# Changing an antibody Fv against a DUF736 family protein

The starting design was an antibody Fv modelled against the strands and loops of a DUF736 family protein.

Target: MATIGTFTSTESGFTGSIRTLALNVKARIVRVETPSDKGPHFRIYAGSVELGAAWQKRSSESDRDYLSVKLDDPSFPAPIYATLAEVDGEEGLQLIWSRPNRD

Starting design: VH: QVQLVESGPEMRKPGESLKISCKTSGYKFAKHPYAWVRQLPGKGLQWMGIIIPRESEIRYHPSVQGHVTMSTDSSLTTAYLQWSSLKASDTGIYYCARDLQQDSDDWYFASWGQGTLVTVSS VL: DIQLTQSPDSLAVSLGERATINCKSSQSLFNIYDNVNDLAWYQHKSGQPPKLLFFWADVRASGVSDRFSGSGSGTDFTLTIDNLQAEDVALYYCQHYDGWSANFGQGTKLEIK

Folding the sequences together gives this model.
Amino acid sequence: MATIGTFTSTESGFTGSIRTLALNVKARIVRVETPSDKGPHFRIYAGSVELGAAWQKRSSESDRDYLSVKLDDPSFPAPIYATLAEVDGEEGLQLIWSRPNRD
Amino acid sequence: QVQLVESGPEMRKPGESLKISCKTSGYKFAKHPYAWVRQLPGKGLQWMGIIIPRESEIRYHPSVQGHVTMSTDSSLTTAYLQWSSLKASDTGIYYCARDLQQDSDDWYFASWGQGTLVTVSS
Amino acid sequence: DIQLTQSPDSLAVSLGERATINCKSSQSLFNIYDNVNDLAWYQHKSGQPPKLLFFWADVRASGVSDRFSGSGSGTDFTLTIDNLQAEDVALYYCQHYDGWSANFGQGTKLEIK
């Protein structure tokens, strides 16, 4: 697991930064006002570029809301999946990446 | 939630020294840039400078360079602004501020102290 | 060394009408590395600290009414207040940073006519 970004709440969602070896951008996570069935609850932008999407979920273990984040761009070899959540001892929200299990 | 609590109002005569403080909440003090912004009588907001504790970096606006000193104490999570010799023209309200993000790239200030009134007169 | 010039210096607007405040920078504020405009707006009411309204030119800060909007890019930026309320009487400032300093515009005084 690695923290690859930090975010703060805004009126329209969240703003922050995403930092990996290949990605170093300021990002906006913007609430979709009327999401379609199964569509994302949020869209993620770096400037004018749509970088990804997110879905609001609730953890039964922590009883807290979090975002399931998918980042995808033609320049990526594969999509990046991460969780945006509060972490005890940290200010704001952390974007946490884990290497997915195979299968 | 970050709170910035400034020291109380100060009255001084020209030539006296003064150190005012900005106590912050939270244990991530050293990761954030802290700014001082003043409003002199009849004037707008003026950025005085910024200090980045982790980087030991201080940047002053030219109009206050050499006149004020900014510092921090990470063990007290406190930023300071001080004068060795006050002028009557230093009379004004002094705000400390912290940026919105948890890094030093962006200097737009979401969190503000309540302001410290400094009065310098004979 | 980037300068911000606001216009007008002051304006009076009737309750319920629209107020428009402009900010012009001497150089482009578009940050090509981050793909954002490095411009913020603040409201400063007498007896209170400044309040952040917008950053990255058009991103509304938490707790800011949807009657406010920020727009523009490059060198020309606008703060718009729709359906003006008495509580909106304040000084308004644009602000940018350039990695060396964080400069404010001269301010715009908004009053109710």

Antibody residues are marked HC (heavy chain) or LC (light chain) and numbered sequentially along each chain; unmarked residues are the target's. All structures and effects described here were computed, not measured.

HC CDR3 reached strand residues Thr8, Thr15 and Lys26 and, with HC CDR1, met the loop carrying Glu90 and Glu91. LC CDR2 and its neighbours lay across Thr10, Glu11, Thr15, Lys26 and Arg28.

## HC Asp106Glu, LC Phe55Tyr, LC Val59Ile

HC Asp106 formed a salt bridge with Lys26, LC Phe55 rested on Thr10 and Thr15, and LC Val59 touched Arg28. Predicted affinity decreased. The mutant could not be placed reliably, perhaps because larger side chains crowded the interface.

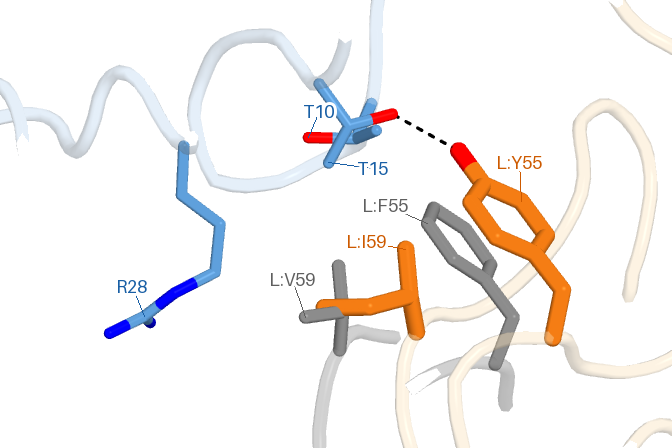
LC Phe55Tyr and LC Val59Ile (old side chains gray, new orange) with target Thr10, Thr15 and Arg28 (blue). Each close-up shows one of several predicted models, with close polar atoms joined by dashes; the text follows the consensus of the predictions, so the two can differ.

## HC Asp103Thr, HC Asp105Ser, LC Asp34Asn

HC Asp103 grazed Arg19, HC Asp105 had no stable partner, and LC Asp34 leaned on Lys26. Removing these acids decreased predicted affinity and left the pose uncertain, possibly by weakening attraction to the target's basic residues.

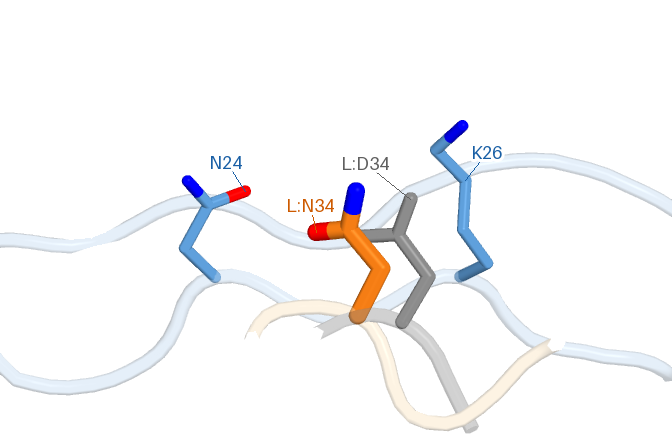
LC Asp34Asn with target Asn24 and Lys26.

## LC Asp58Gly, LC Ala61Val, LC Ser62Tyr

LC Asp58 paired with Arg28, while LC Ala61 brushed Glu11 and LC Ser62 skimmed Ser9 through Glu11. Predicted affinity fell. No dependable pose emerged to distinguish lost charge from added bulk as the cause.

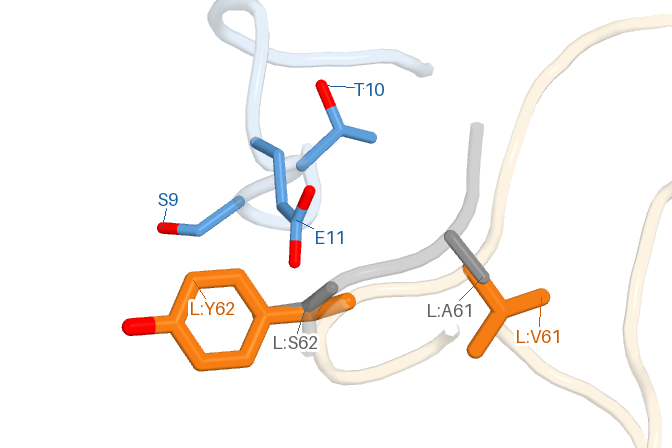
LC Ser62Tyr and LC Ala61Val with target Ser9, Thr10 and Glu11.

## HC Lys28Ser, HC Gln101His, LC Asn35Gln

HC Lys28 formed a salt bridge with Glu90, HC Gln101 hydrogen-bonded to Thr15, and LC Asn35 grazed Gly47. Predicted affinity increased greatly, and this mutant became the working design.

HC His101 packed against Thr15 and hydrogen-bonded to its side chain and backbone. HC Lys31 took over Glu90, and LC Arg60 gained a backbone hydrogen bond with Glu11. Histidine's rigid, polar ring plausibly suited the exposed strand, though its effect was not isolated.

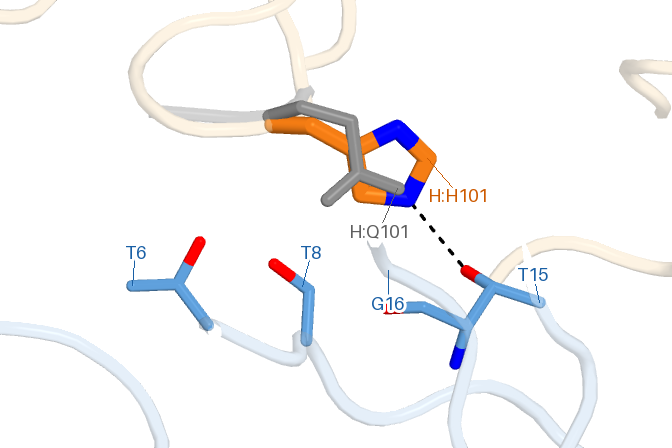
HC Gln101His with target Thr6, Thr8, Thr15 and Gly16.

## HC Arg98Met, HC Asp103Ser, LC Val59Pro

HC Arg98 paired with Glu91, the HC Asp103 backbone bonded to Arg19, and LC Val59 now touched Thr10. Predicted affinity decreased sharply, with no reliable pose. Methionine cannot form a salt bridge, and proline may have distorted LC CDR2.

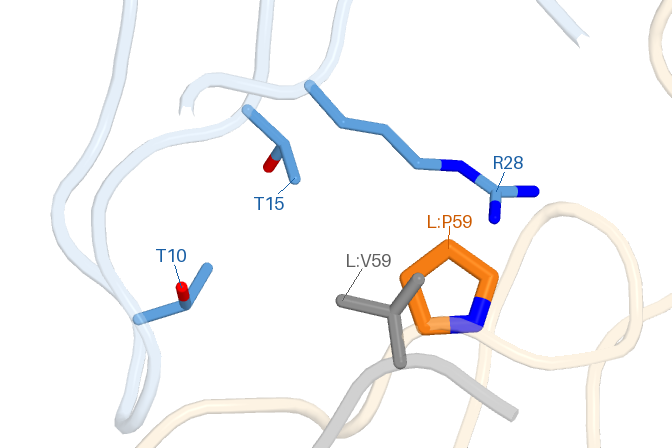
LC Val59Pro with target Thr10, Thr15 and Arg28.

## HC Tyr27Lys, HC His101Leu, LC Arg60Thr

HC Tyr27 covered Gly89 and Glu90, HC His101 held Thr15, and LC Arg60 met Glu11. The changes lowered predicted affinity. LC Thr60 preserved the Glu11 contacts, but HC Lys27 only skimmed Gly89, HC Leu101 packed without hydrogen bonding, and LC Trp56 lost Thr15. Any of these losses could have contributed.

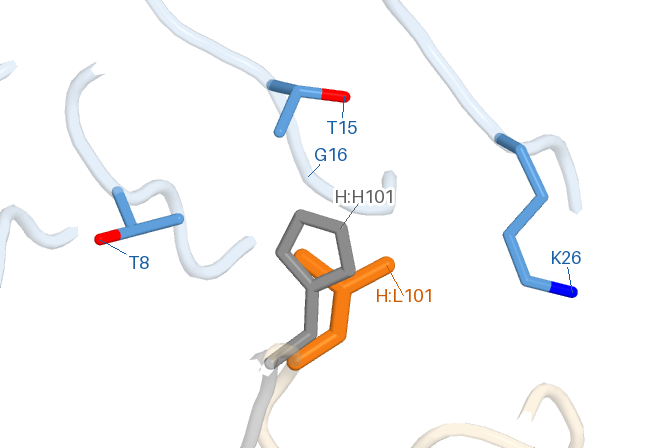
HC His101Leu with target Thr8, Thr15, Gly16 and Lys26.

## HC Arg98Lys, HC Asp106Asn, LC Ser62Thr

HC Arg98 and HC Asp106 paired with Glu91 and Lys26, respectively; LC Ser62 skimmed Ser9 through Glu11. A large decrease in predicted affinity followed. HC Lys98 kept its bridge and LC Thr62 bonded to the Ser9 backbone, but HC Asn106 hardly reached Lys26, and HC Asp105 lost its own bridge there. Leaving Lys26 without these partners was the likeliest cost.

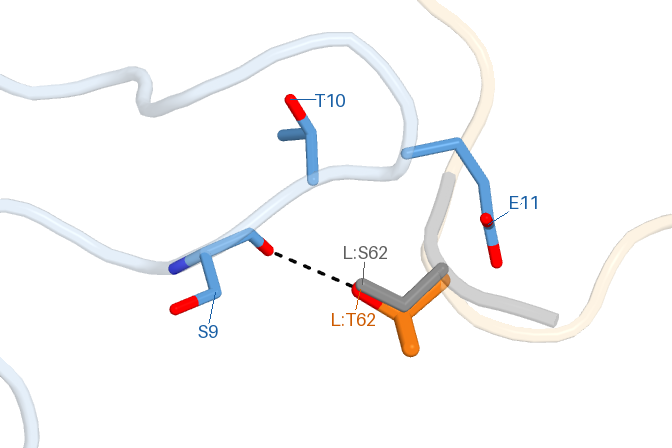
LC Ser62Thr with target Ser9, Thr10 and Glu11.

## HC Tyr27Leu, HC Leu100Phe, LC Val59Ile

HC Tyr27 lay on Gly89 and Glu90, HC Leu100 on Thr8, and LC Val59 on Thr10. Predicted affinity decreased. HC Phe100 still met Thr8, but HC Leu27 lost Glu90, LC Ile59 shifted to Arg28, and LC Arg60 lost its backbone bond to Glu11, suggesting a poorer fit.

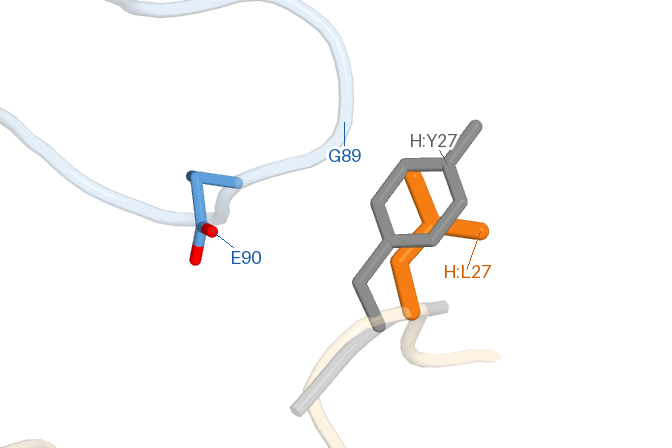
HC Tyr27Leu with target Gly89 and Glu90.

## HC His101Met, HC Asp105Ser, LC Asp58Val

HC His101 bonded to Thr15 and HC Asp105 paired with Lys26; LC Asp58 no longer had a lasting contact. Predicted affinity dropped steeply. Placement was uncertain, but losing histidine's hydrogen bonding and an acid beside Lys26 offered a plausible reason.

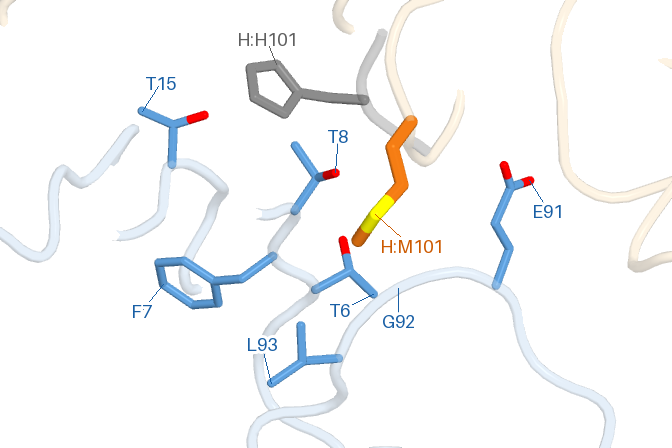
HC His101Met with target residues including Thr6, Thr8, Thr15 and Glu91.

## HC His32Tyr, LC Phe30Tyr, LC Trp100Asn

HC His32 grazed Glu91, while LC Phe30 and LC Trp100 made no consistent contact. Predicted affinity increased, and the changes were carried into the working design.

The new residues engaged the target no more than the old. Elsewhere, the backbones of HC Tyr27 and HC Leu100 gained hydrogen bonds to Glu91 and Thr8, respectively, and LC Gln35 settled against Gly47. The benefit was probably indirect.

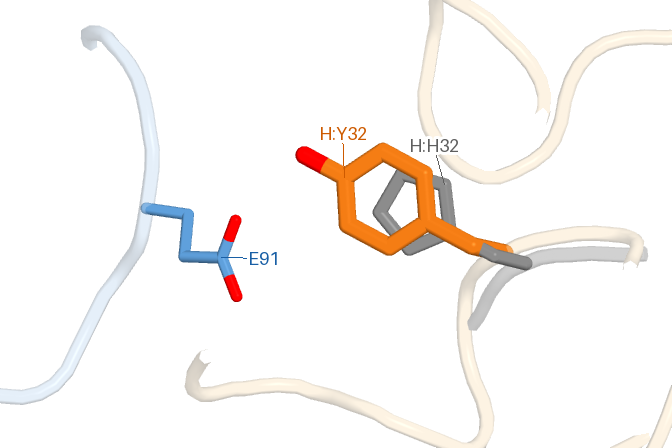
HC His32Tyr with target Glu91.

## HC Ala30Thr, LC Asp34Asn, LC Asp98Thr

Of these residues, only LC Asp34 engaged the target, packing and forming a salt bridge with Lys26. Predicted affinity went down. LC Asn34 retained the packing alone, suggesting that charge mattered here.

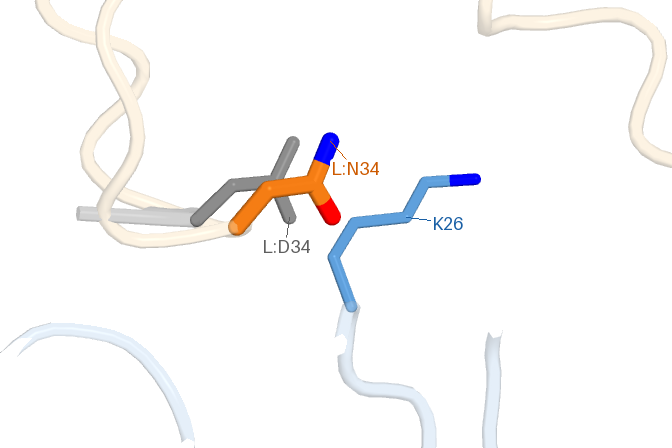
LC Asp34Asn with target Lys26.

## HC Glu57Asp, LC Tyr30Phe, LC Val36Ile

None of the replaced residues touched the target consistently. Predicted affinity was essentially unchanged, and the working design stayed. LC Ile36 brushed Lys26, while LC Gln35 lost contact with Gly47 and the Ser48 backbone, apparently at little cost.

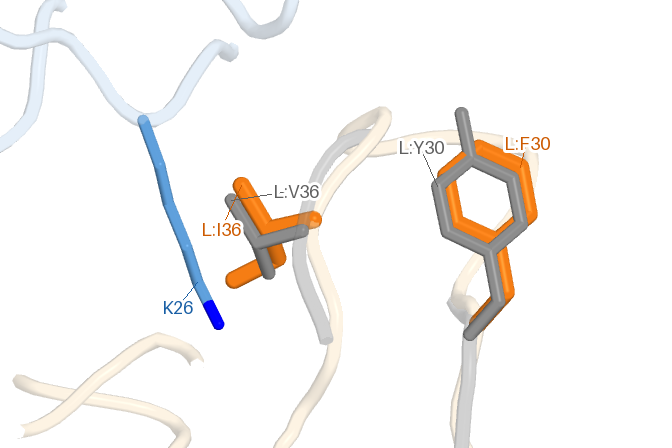
LC Val36Ile and LC Tyr30Phe with target Lys26.

## HC Gly26Ser, HC Leu100Ile, LC Trp56Phe

HC Gly26 grazed Glu91, HC Leu100 held Thr8, and LC Trp56 spanned Thr15, Lys26 and Arg28. Predicted affinity decreased greatly. HC Ser26 bonded to Glu91 and HC Ile100 kept Thr8, but LC Phe56 scarcely reached Thr15 and Lys26, and HC His101 lost its bond to the Thr15 backbone. The smaller ring probably could not cover tryptophan's footprint.

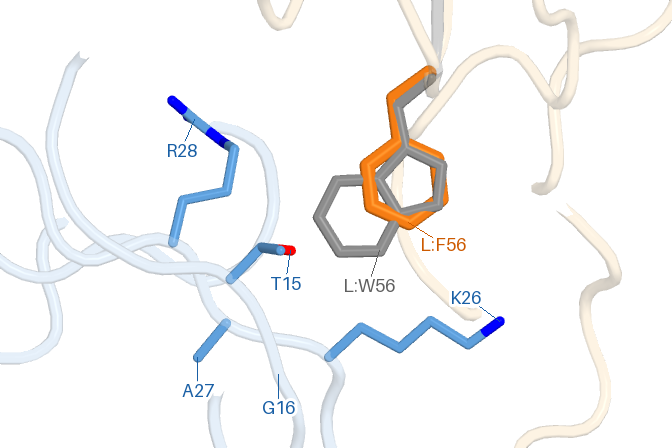
LC Trp56Phe with target residues including Thr15, Lys26 and Arg28.

## HC Asp105Tyr, LC Asp34Gln, LC Ser62Lys

Both aspartates paired with Lys26, and LC Ser62 bonded to the Ser9 backbone. This mutant decreased predicted affinity. HC Tyr105 found no partner, LC Lys62 rested on Thr10, and HC Leu100 lost its Thr8 hydrogen bond. LC Gln34 bonded to the Asn24 and Lys26 backbones, which apparently did not make up for the lost salt bridges.

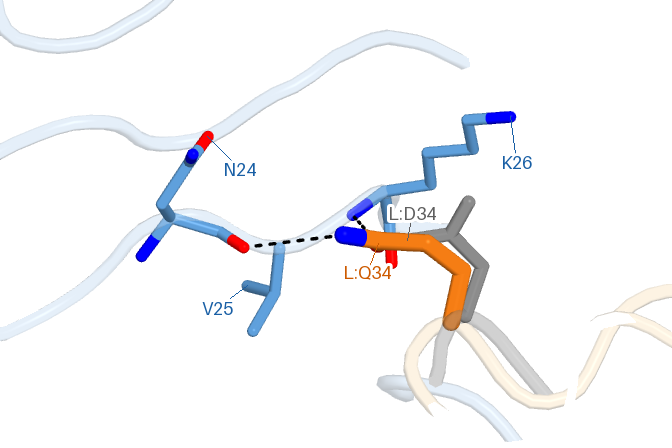
LC Asp34Gln with target Asn24, Val25 and Lys26.

## HC Tyr27Phe, LC Gln35Val, LC Ser62Leu

HC Tyr27 contacted Gly89 and Glu91, LC Gln35 touched Gly47 and bonded to Ser48, and LC Ser62 bonded to Ser9. Predicted affinity held about level, and the changes were not kept. HC Phe27 packed against Glu91, LC Val35 against Gly47, and LC Leu62 against Ser9 and Thr10. This packing and a new bond from HC Tyr32 to Glu91 may have offset the lost hydrogen bonds.

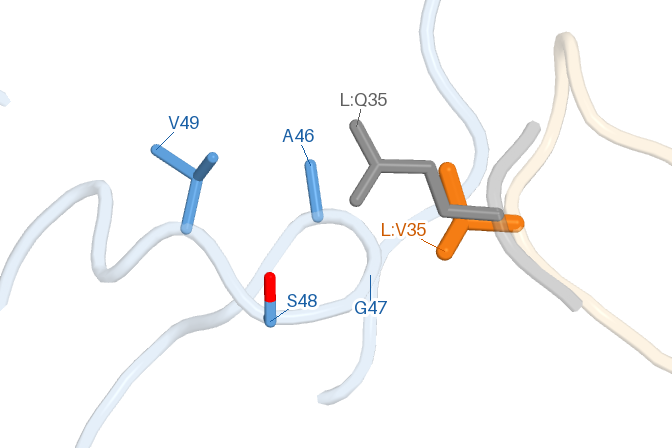
LC Gln35Val with target Ala46, Gly47, Ser48 and Val49.

## HC His101Leu, HC Gln102Leu, LC Val59Thr

HC His101 bonded to Thr15, HC Gln102 touched Thr6, and LC Val59 touched Thr10. The decrease in predicted affinity was large, and the pose unresolved. Leucine side chains cannot hydrogen-bond and may have suited these threonines poorly.

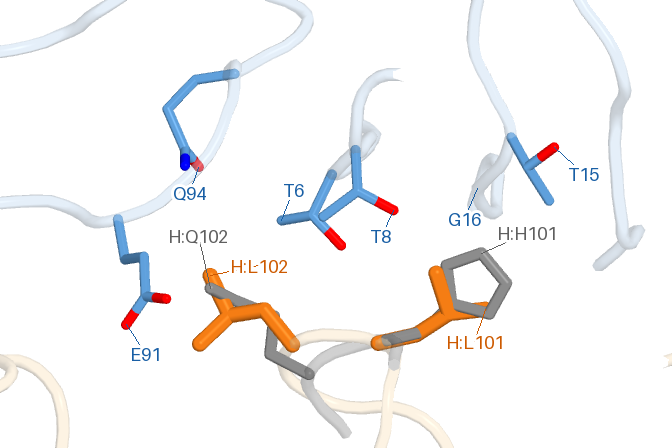
HC His101Leu and HC Gln102Leu with target residues including Thr6, Thr8 and Thr15.

## HC Leu100Phe, HC Asp106Ser, LC Phe55Tyr

HC Leu100 held Thr8, HC Asp106 paired with Lys26, and LC Phe55 covered Thr10 and Thr15. Predicted affinity fell sharply. Without a trustworthy pose, lost charge and crowding both remained possible causes.

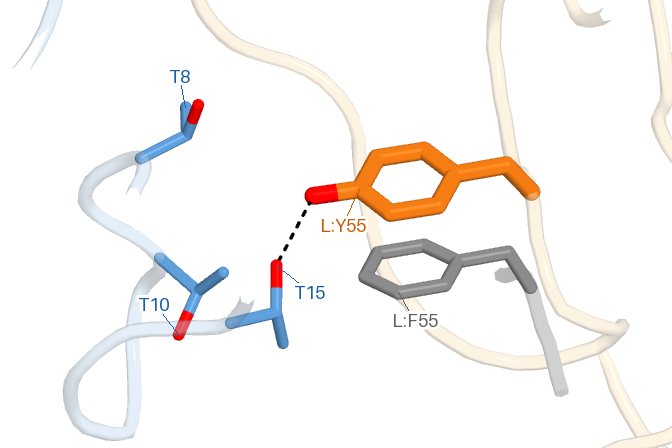
LC Phe55Tyr with target Thr8, Thr10 and Thr15.

## The resulting design

The best design combined HC Lys28Ser, HC His32Tyr, HC Gln101His, LC Phe30Tyr, LC Asn35Gln and LC Trp100Asn. Its predicted affinity was far above the start's, and its interface was modelled with moderate confidence.

Final design: VH: QVQLVESGPEMRKPGESLKISCKTSGYSFAKYPYAWVRQLPGKGLQWMGIIIPRESEIRYHPSVQGHVTMSTDSSLTTAYLQWSSLKASDTGIYYCARDLHQDSDDWYFASWGQGTLVTVSS VL: DIQLTQSPDSLAVSLGERATINCKSSQSLYNIYDQVNDLAWYQHKSGQPPKLLFFWADVRASGVSDRFSGSGSGTDFTLTIDNLQAEDVALYYCQHYDGNSANFGQGTKLEIK

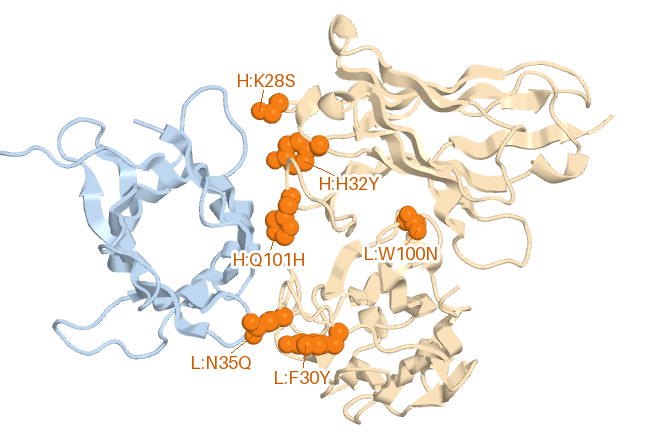
The final complex, with the target pale blue, the binder pale orange and changed side chains as orange spheres.

Because changes came in groups, preferences at single positions remained inferences. The predictions favored acids around Lys26 at HC 105, HC 106 and LC 34, and bases facing Glu90 and Glu91 at HC 31 and HC 98. Over the threonine-rich surface they favored hydrogen-bonding histidine at HC 101, broad tryptophan at LC 56, and nonpolar packing from HC Leu100, LC Phe55 and LC Val59. An aromatic ring suited HC 27, while LC 35 and LC 62 tolerated aliphatic replacements.

The predictions argued against neutralizing the acids near Lys26, making HC 101 nonpolar, shrinking LC Trp56, or enlarging the residues packed against Thr8 and Thr10.